Fitting a minibinder to chloramphenicol 3-O-phosphotransferase

This site poses a problem of mixed chemistry. Greasy side chains lie close to charged groups and exposed backbone, so a binder must cover the former without leaving the latter short of hydrogen-bond partners. The target is chloramphenicol 3-O-phosphotransferase from Corynebacterium, and the binder is a helical protein of 79 residues.

Target sequence: MIVVINGPSSCGKTSAAAALTNIAPGAWLRFSIDDFINALPPKLVGSPAGLMISETGTVSTGATFHMLFDAWLSALGHLARTSVHIVYDDVFLDPITSKRTLSQAFSGNDIVWVALECSPDELARREASRGDRPAGMATSQLSCVDHRYTADIRLTTDRLTPEQIARKILGYINYPE

Starting binder: SRLLSKEDINKGFVIIHFPLRGDLIGKNYEEFVKLFRKVMKSKEPISEEKFLEILKKKYSKFGEEAEKAMKRIREVLNQ

Predicted complex (target, then binder):
């Protein structure tokens, strides 16, 4: 089984993933896209074949990056077809493409798609209370979990602890309805 | 310690961007692109220390993920 948690870094996805592995029955491993990025050799970071920022300032991924990422995701998919379960956390800047890619790589698994988000009201309160504002921070959170990301579970994290998020995910796994 | 190449600068920007990619959209993304282009277009060489200072001033507000990323930039640039 694979639980995929998509959401902005400010929504506590990594802490929720860790909490899920602590409370869920069975053997769980936690992975993130950052584990893959951190495993890239330095020659593929900042290069056209790997992962770089283009001249226009956009993220660019080359042929070697795609080959390695596809292989890594396929290995996670194979691992999850054993007696091991996986929680995988990421940020889907293009949710349709990301979900398609992961669905293909994780083929043969039960996949639970999770969206974590903050409400617009909570985002507005956090911006108002800080005094100096990272205004794009609050606004930017809404795009990775918008309507284009069809999820099995959507959780507004405004008032939820990582443990509460993990229990809601586990509740769905046991009773998907 | 030493002057950075354009490749070194690109490595730094991608390492800071990736863990923050969910927060670097909209206005924050526009500011990221502006900073990236400003540093990459500069004719003056930039030291690692100056580059990391620029990134820290801009991104330390994103908390622990930004601090981890800056530590990793230092590690990658000093291989």
């Amino acid at each position: 089984m694979i639980v995929v948690i998509n959401g902005p870094s400010s929504c506590g996805k990594t802490s929720a993933a860790a909490a899920l592995t602590n409370i869920a029955p069975g053997a769980w491993l936690r992975f993130s896209i950052d584990d893959f990025i951190n495993a890239l050799p330095p020659k593929l970071v900042g290069s056209p074949a790997g992962l770089m920022i283009s001249e226009t300032g956009t993220v660019s991924t080359g042929a070697t990056f795609h080959m390695l990422f596809d292989a890594w995701l396929s290995a996670l998919g194979h691992l999850a077809r054993t007696s091991v379960h996986i929680v995988y956390d990421d940020v889907f800047l293009d949710p349709i493409t990301s979900k398609r890619t992961l669905s293909q790589a994780f083929s043969g698994n039960d996949i639970v798609w999770v969206a974590l988000e903050c409400s617009p009201d909570e985002l507005a309160r956090r911006e108002a209370s800080r005094g100096d504002r990272p205004a794009g921070m609050a606004t930017s959170q809404l795009s990775c979990v918008d309507h284009r990301y069809t999820a099995d579970i959507r959780l507004t994290t405004d008032r939820l602890t990582p443990e509460q998020i993990a229990r809601k995910i586990l509740g769905y796994i046991n009773y998907p309805e | 310690s030493r002057l950075l190449s354009k490749e070194d600068i690109n490595k730094g920007f991608v390492i800071i961007h990736f863990p923050l990619r969910g927060d670097l959209i909209g206005k924050n993304y526009e500011e990221f692109v502006k900073l990236f282009r400003k540093v990459m277009k500069s004719k003056e060489p930039i030291s690692e220390e100056k580059f990391l200072e620029i990134l820290k001033k801009k991104y330390s507000k994103f908390g622990e993920e930004a601090e981890k990323a800056m530590k990793r930039i230092r590690e990658v640039l000093n291989q």

All structures and binding effects here are computed, and none is measured. Mutations are always in the binder, and each design is built on and compared with the running best, initially the starting binder.

Q: Binder Q79, at the chain's end, grazes target P42. Is Q79->N predicted to be a gain, a loss or neutral for binding?

A: Neutral, and the running best stands. The shorter amide has no steady contact, while binder D23 gains a salt bridge to target R133. The lost touch probably contributes little.

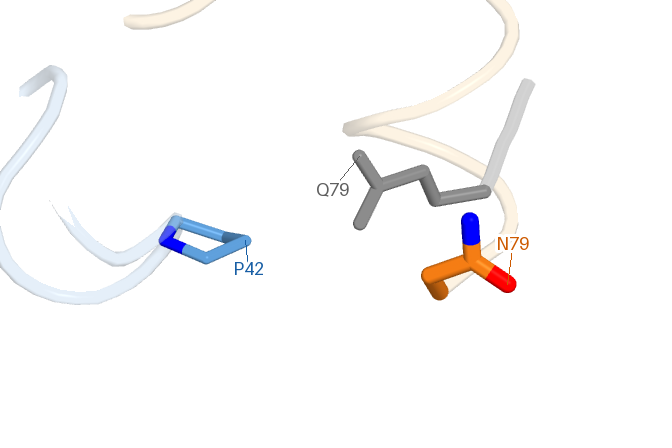
Q79->N near target P42, with the old side chain gray, the new one orange and target residues blue. The close-ups each come from a single predicted structure, whose polar contacts are dashed; the text follows the consensus of the predictions, so the two can differ.

Q: Binder R72, in helix 4, hydrogen-bonds to the backbone of target I37 and to N38, which it also lies against. Does R72->L cost any predicted binding?

A: Yes, a great deal, and it is dropped. Leucine makes no lasting contact. It lacks arginine's reach and hydrogen-bond donors, which this polar patch appears to need.

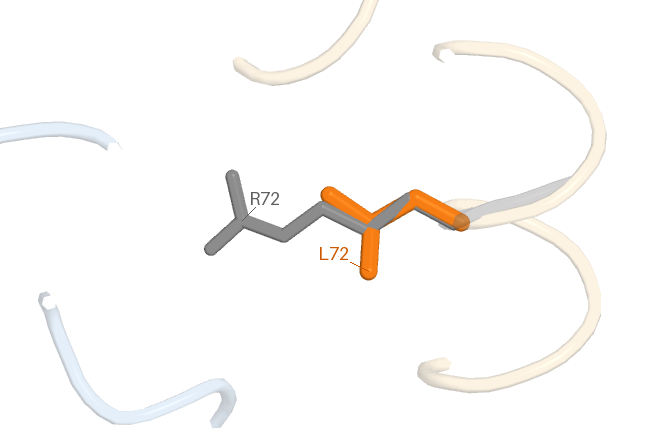
R72->L, with the old binder laid onto the new pose and no target residue close enough to draw.

Q: Binder D23, in helix 1, hydrogen-bonds to target S9. True or false: with D23->E, predicted binding falls below the running best.

A: False; it is about equal, so D23 stays. The longer acid rests against target M137 instead, suggesting that the bond to S9 is dispensable or the trade is even.

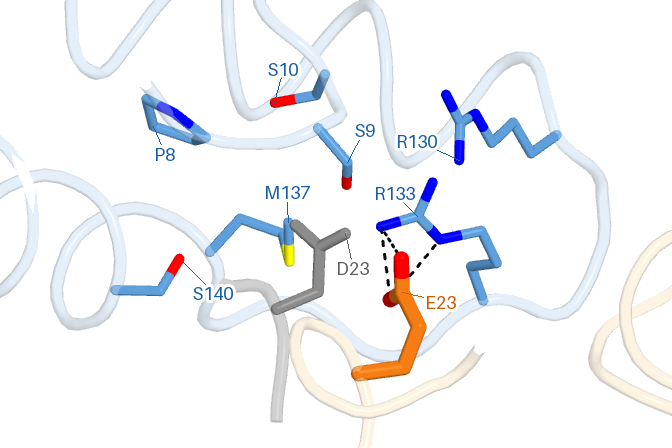
D23->E among target residues including S9, R133 and M137.

Q: Binder N10, in helix 1, nestles against target G46, M52 and I53 and hydrogen-bonds to the I53 backbone; binder D23 bonds to target S9. Say whether N10->Y with D23->S raises predicted binding.

A: It doesn't; it lowers it sharply, and both are discarded. The binder has no reliable placement, so new contacts cannot be read. Tyrosine may be too bulky for asparagine's niche, but the paired mutations leave the blame unassigned.

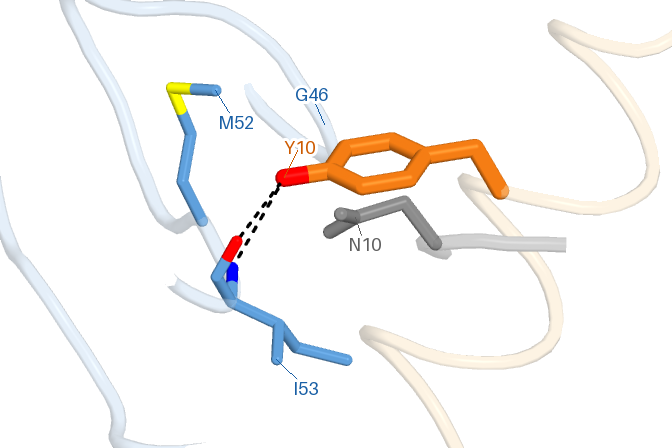
N10->Y beside target G46, M52 and I53.

Q: Binder K11, in helix 1, leans on target V45. Label K11->A a predicted gain, loss or neutral change.

A: Gain, and it becomes the running best. Alanine still touches V45. Elsewhere, binder D23 pairs with target R133, binder R72 bonds to the target L40 backbone, and binder V76 meets target P42. Alanine favors helices and may let the binder settle differently, though the contacts do not establish the cause.

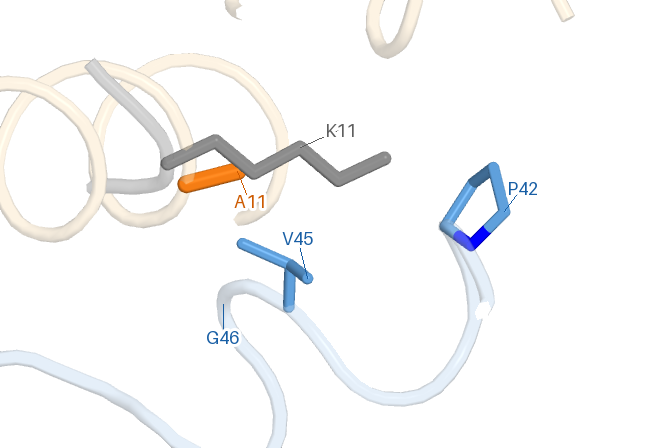
K11->A near target P42, V45 and G46.

Q: Binder K61, in helix 3, rests against target P134. Is there a predicted binding cost to K61->Y?

A: No cost; modelled binding holds, and the mutation is not kept. Tyrosine lies along target R133, P134 and M137, and its backbone bonds to R133, but binder D23 loses its salt bridge to that arginine. The changes may cancel.

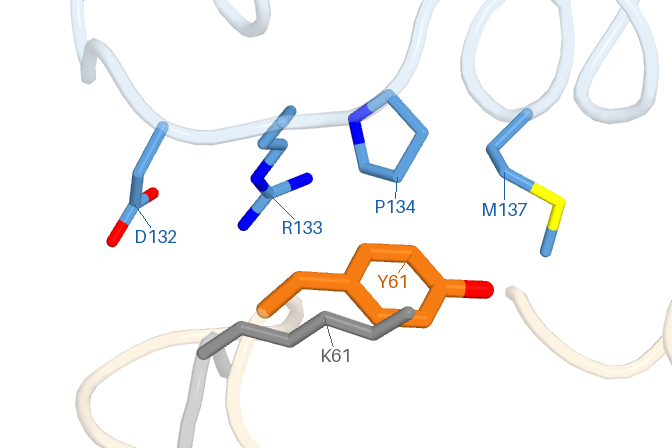
K61->Y beside target D132, R133, P134 and M137.

Q: Binder N10 still sits against target G46, M52 and I53, bonded to the I53 backbone. True or false: with N10->Q, the binder is predicted to bind less well.

A: True, far less well, so N10 stays. Glutamine keeps the same partners and the bond, and binder V14 even gains target V45, so the contacts do not explain the drop. A niche too tight for an extra methylene would fit both this result and the tyrosine design.

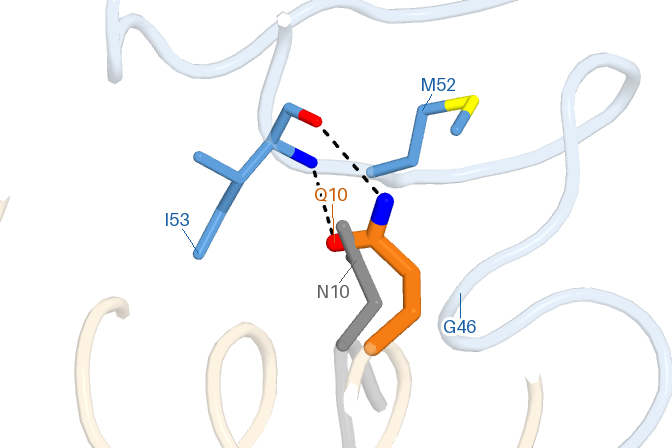
N10->Q beside target G46, M52 and I53.

Q: In helix 1, binder E7 brushes target G46, and binder F13 brushes target I53. Say whether E7->S with F13->D improves predicted binding.

A: It doesn't; the prediction is far worse, and neither is kept. No dependable pose emerges. Aspartate is a poor helix former and would put charge near a greasy residue, but its effect cannot be separated from the serine's.

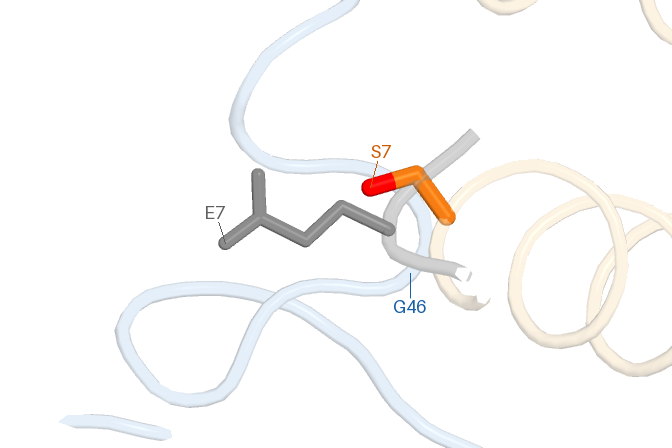
E7->S near target G46.

Q: Binder G22, in helix 1, makes only glancing contact with target S9 and Q141. Is G22->E a gain, a loss or neutral in predicted binding?

A: Gain, giving a new running best. Glutamate fits against target P8 and V91 and hydrogen-bonds to S9, including its backbone, although binder Y29 loses its bond to the target G57 backbone. The carboxylate probably finds donors that glycine cannot reach, and replacing glycine may also steady the helix.

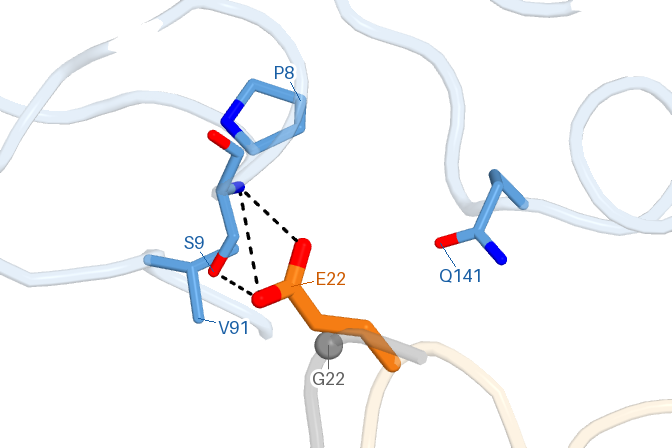
G22->E among target P8, S9, V91 and Q141.

Q: Binder V33, in helix 2, lies against target G57, and binder K61 now only skims target D132. Do V33->L and K61->L together cost any predicted binding?

A: Yes, and both are dropped. L33 keeps G57, while L61 skims target D132 and R133. The backbone of binder F62 bonds to R133, but binder F18 loses target D34. Neither leucine finds a new greasy partner, and which one hurts is unresolved.

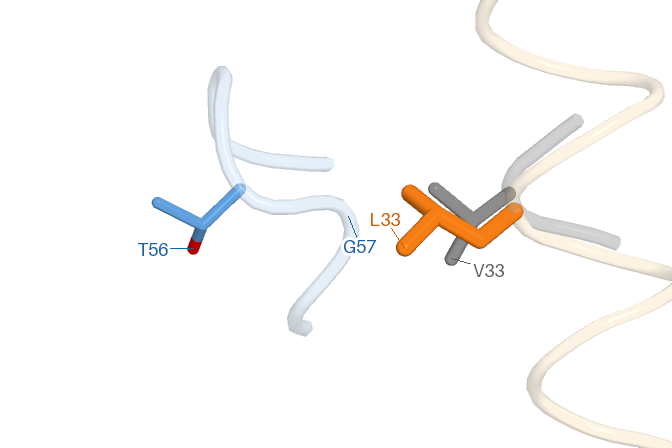
V33->L beside target T56 and G57.

Q: Binder F62, in helix 3, lightly touches target D132. True or false: F62->R weakens predicted binding.

A: True, so F62 stays. Arginine also just grazes D132 and forms no salt bridge. The contacts leave the loss unexplained; perhaps the phenyl ring supports the binder's own fold.

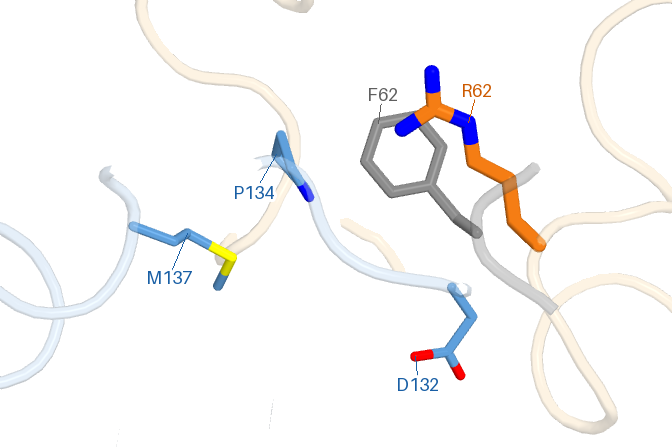
F62->R near target D132, P134 and M137.

Q: Binder E22 bonds to target S9 and touches P8 and V91, while binder I25, in a loop, rests on target Q141. Say whether E22->G with I25->K raises predicted binding.

A: It doesn't; it lowers it greatly, and both are rejected. G22 bonds to target S140 through its backbone, and K25 touches S140 and bonds to target S143. Binder D23 regains target S9, but binder F18 loses target D34 and binder E65 approaches that like charge. Undoing the helpful glutamate probably contributes; lysine's share is unknown.

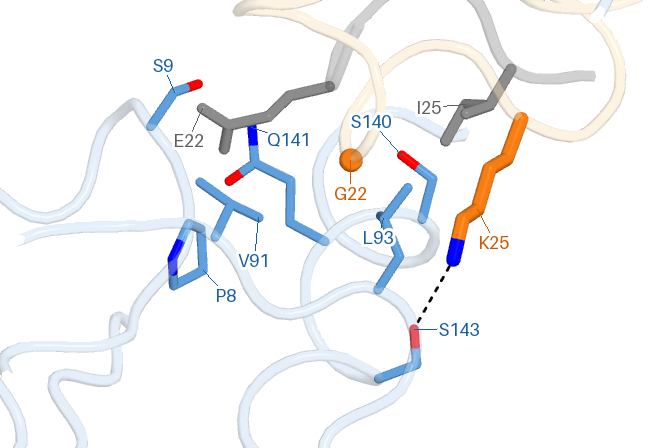
E22->G and I25->K among target residues including S9, V91, S140, Q141 and S143.

Q: Binder R37, in helix 2, brushes target E55 and T56. Label R37->Q a predicted gain, loss or neutral change.

A: Neutral, and it is not carried forward. Glutamine bonds to the E55 backbone and binder Y29 regains its bond to target G57, while binder V76 and Q79 leave target P42. Gains at one edge may offset losses at another.

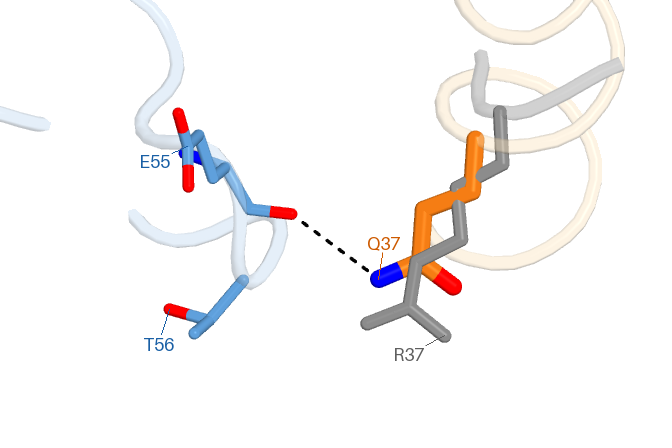
R37->Q beside target E55 and T56.

Q: Binder G63, in a loop, has no steady contact with the target. Does G63->I cost anything in predicted binding?

A: Yes, heavily, so glycine stays. Isoleucine has no steady contact either. Some contacts appear elsewhere, but binder R21 loses target L93 and binder E22 loses target P8. The loop may need a backbone shape that a branched side chain resists.

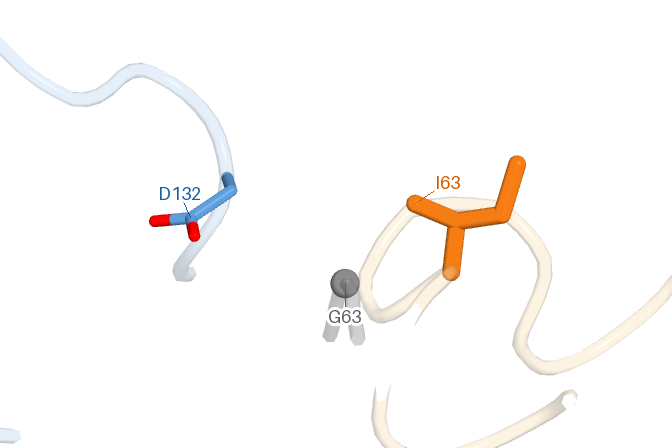
G63->I near target D132.

Q: In helix 1, binder H17 touches target I53 and V59, and binder F18 covers target I33, D34 and I37. True or false: with H17->Y and F18->Y, predicted binding slips below the running best.

A: True, and neither is kept. Y17 retains only V59, and Y18 only I37. Helix 2 gains bonds to the backbone of target T56 and G57, but binder R21 loses its salt bridge to target D90. The larger rings may fit poorly, though this design cannot say which matters.

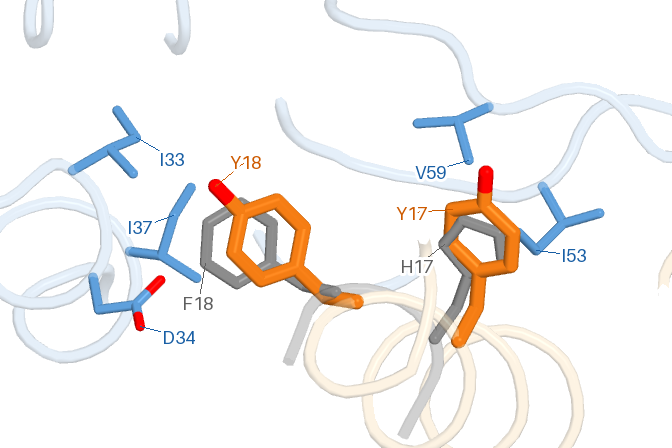
H17->Y and F18->Y among target I33, D34, I37, I53 and V59.

Q: Binder F18 again starts against target I33, D34 and I37. Say whether F18->Y alone raises predicted binding.

A: It doesn't; it lowers it, and F18 stays. Tyrosine keeps I33 and I37 but loses D34, while binder E22 gains target Q141 and binder F62 gains target P134. The hydroxyl finds no hydrogen bond to the target and probably suits this greasy spot poorly. It could account for the preceding loss, leaving H17->Y undecided.

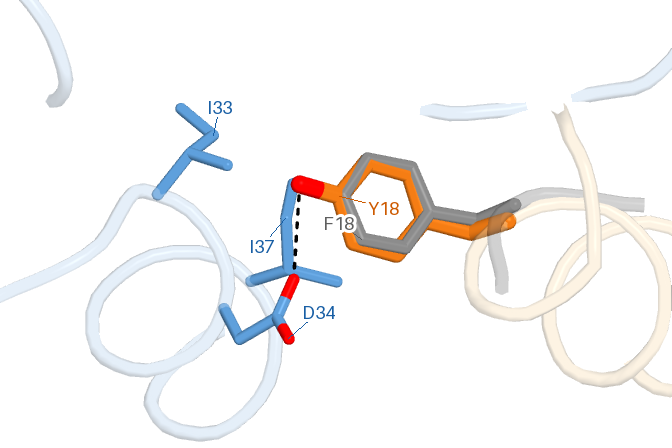
F18->Y against target I33, D34 and I37.

Q: In helix 1, binder A11 touches target V45, and binder P19 has no lasting target contact. Are A11->K and P19->Y together a predicted gain, loss or neutral change?

A: Gain, and both enter the running best. K11 lies on V45 and bonds to the backbone of target P42 and V45, while Y19 bonds to target N38. Binder Y29 recovers its bond to target G57, and binder V76 reaches V45. Removing a helical proline may reposition the lysine, which earlier fared worse than alanine, but neither mutation is tested alone on this background.

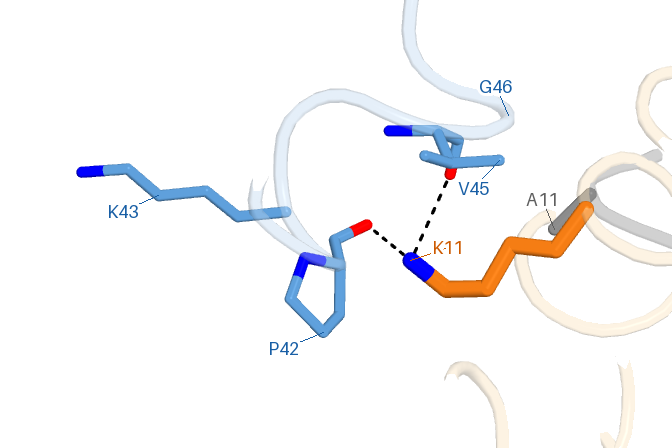
A11->K near target P42, K43, V45 and G46.

That design is the overall best, with a confidently modelled interface and far better predicted binding than the start. With lysine restored at position 11, it differs only by P19->Y and G22->E.

Final binder: SRLLSKEDINKGFVIIHFYLREDLIGKNYEEFVKLFRKVMKSKEPISEEKFLEILKKKYSKFGEEAEKAMKRIREVLNQ

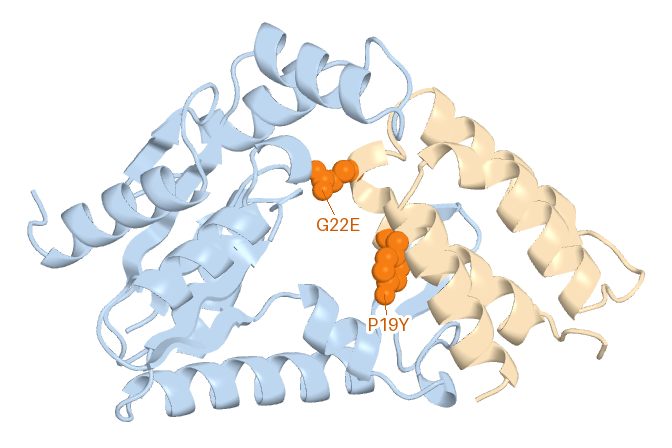
The final complex, with the target pale blue, the binder pale orange and side chains that differ from the start as orange spheres.

The predictions favor an interface carried by helix 1. It wants a compact amide at binder position 10 for the target I53 backbone, phenylalanine at 18 against target I33 and I37, and glutamate at 22 for target S9. Tyrosine at 19, bonded to target N38, is favored together with lysine at 11. From helix 4, arginine at 72 supplies long-reaching donors for target N38 and the nearby backbone. Binder R21 pairs with target D34 and D90, and binder V14, F32 and F36 cover target I53, though none of these is mutated here.

The predictions argue against enlarging binder N10, adding a hydroxyl to F18, swapping R72 for leucine, or replacing F62 with arginine or G63 with isoleucine, even though those last two positions hardly meet the target. Binder positions 23, 37, 61 and 79 each tolerate a single mutation, but the new contacts made at these edges bring no predicted gain.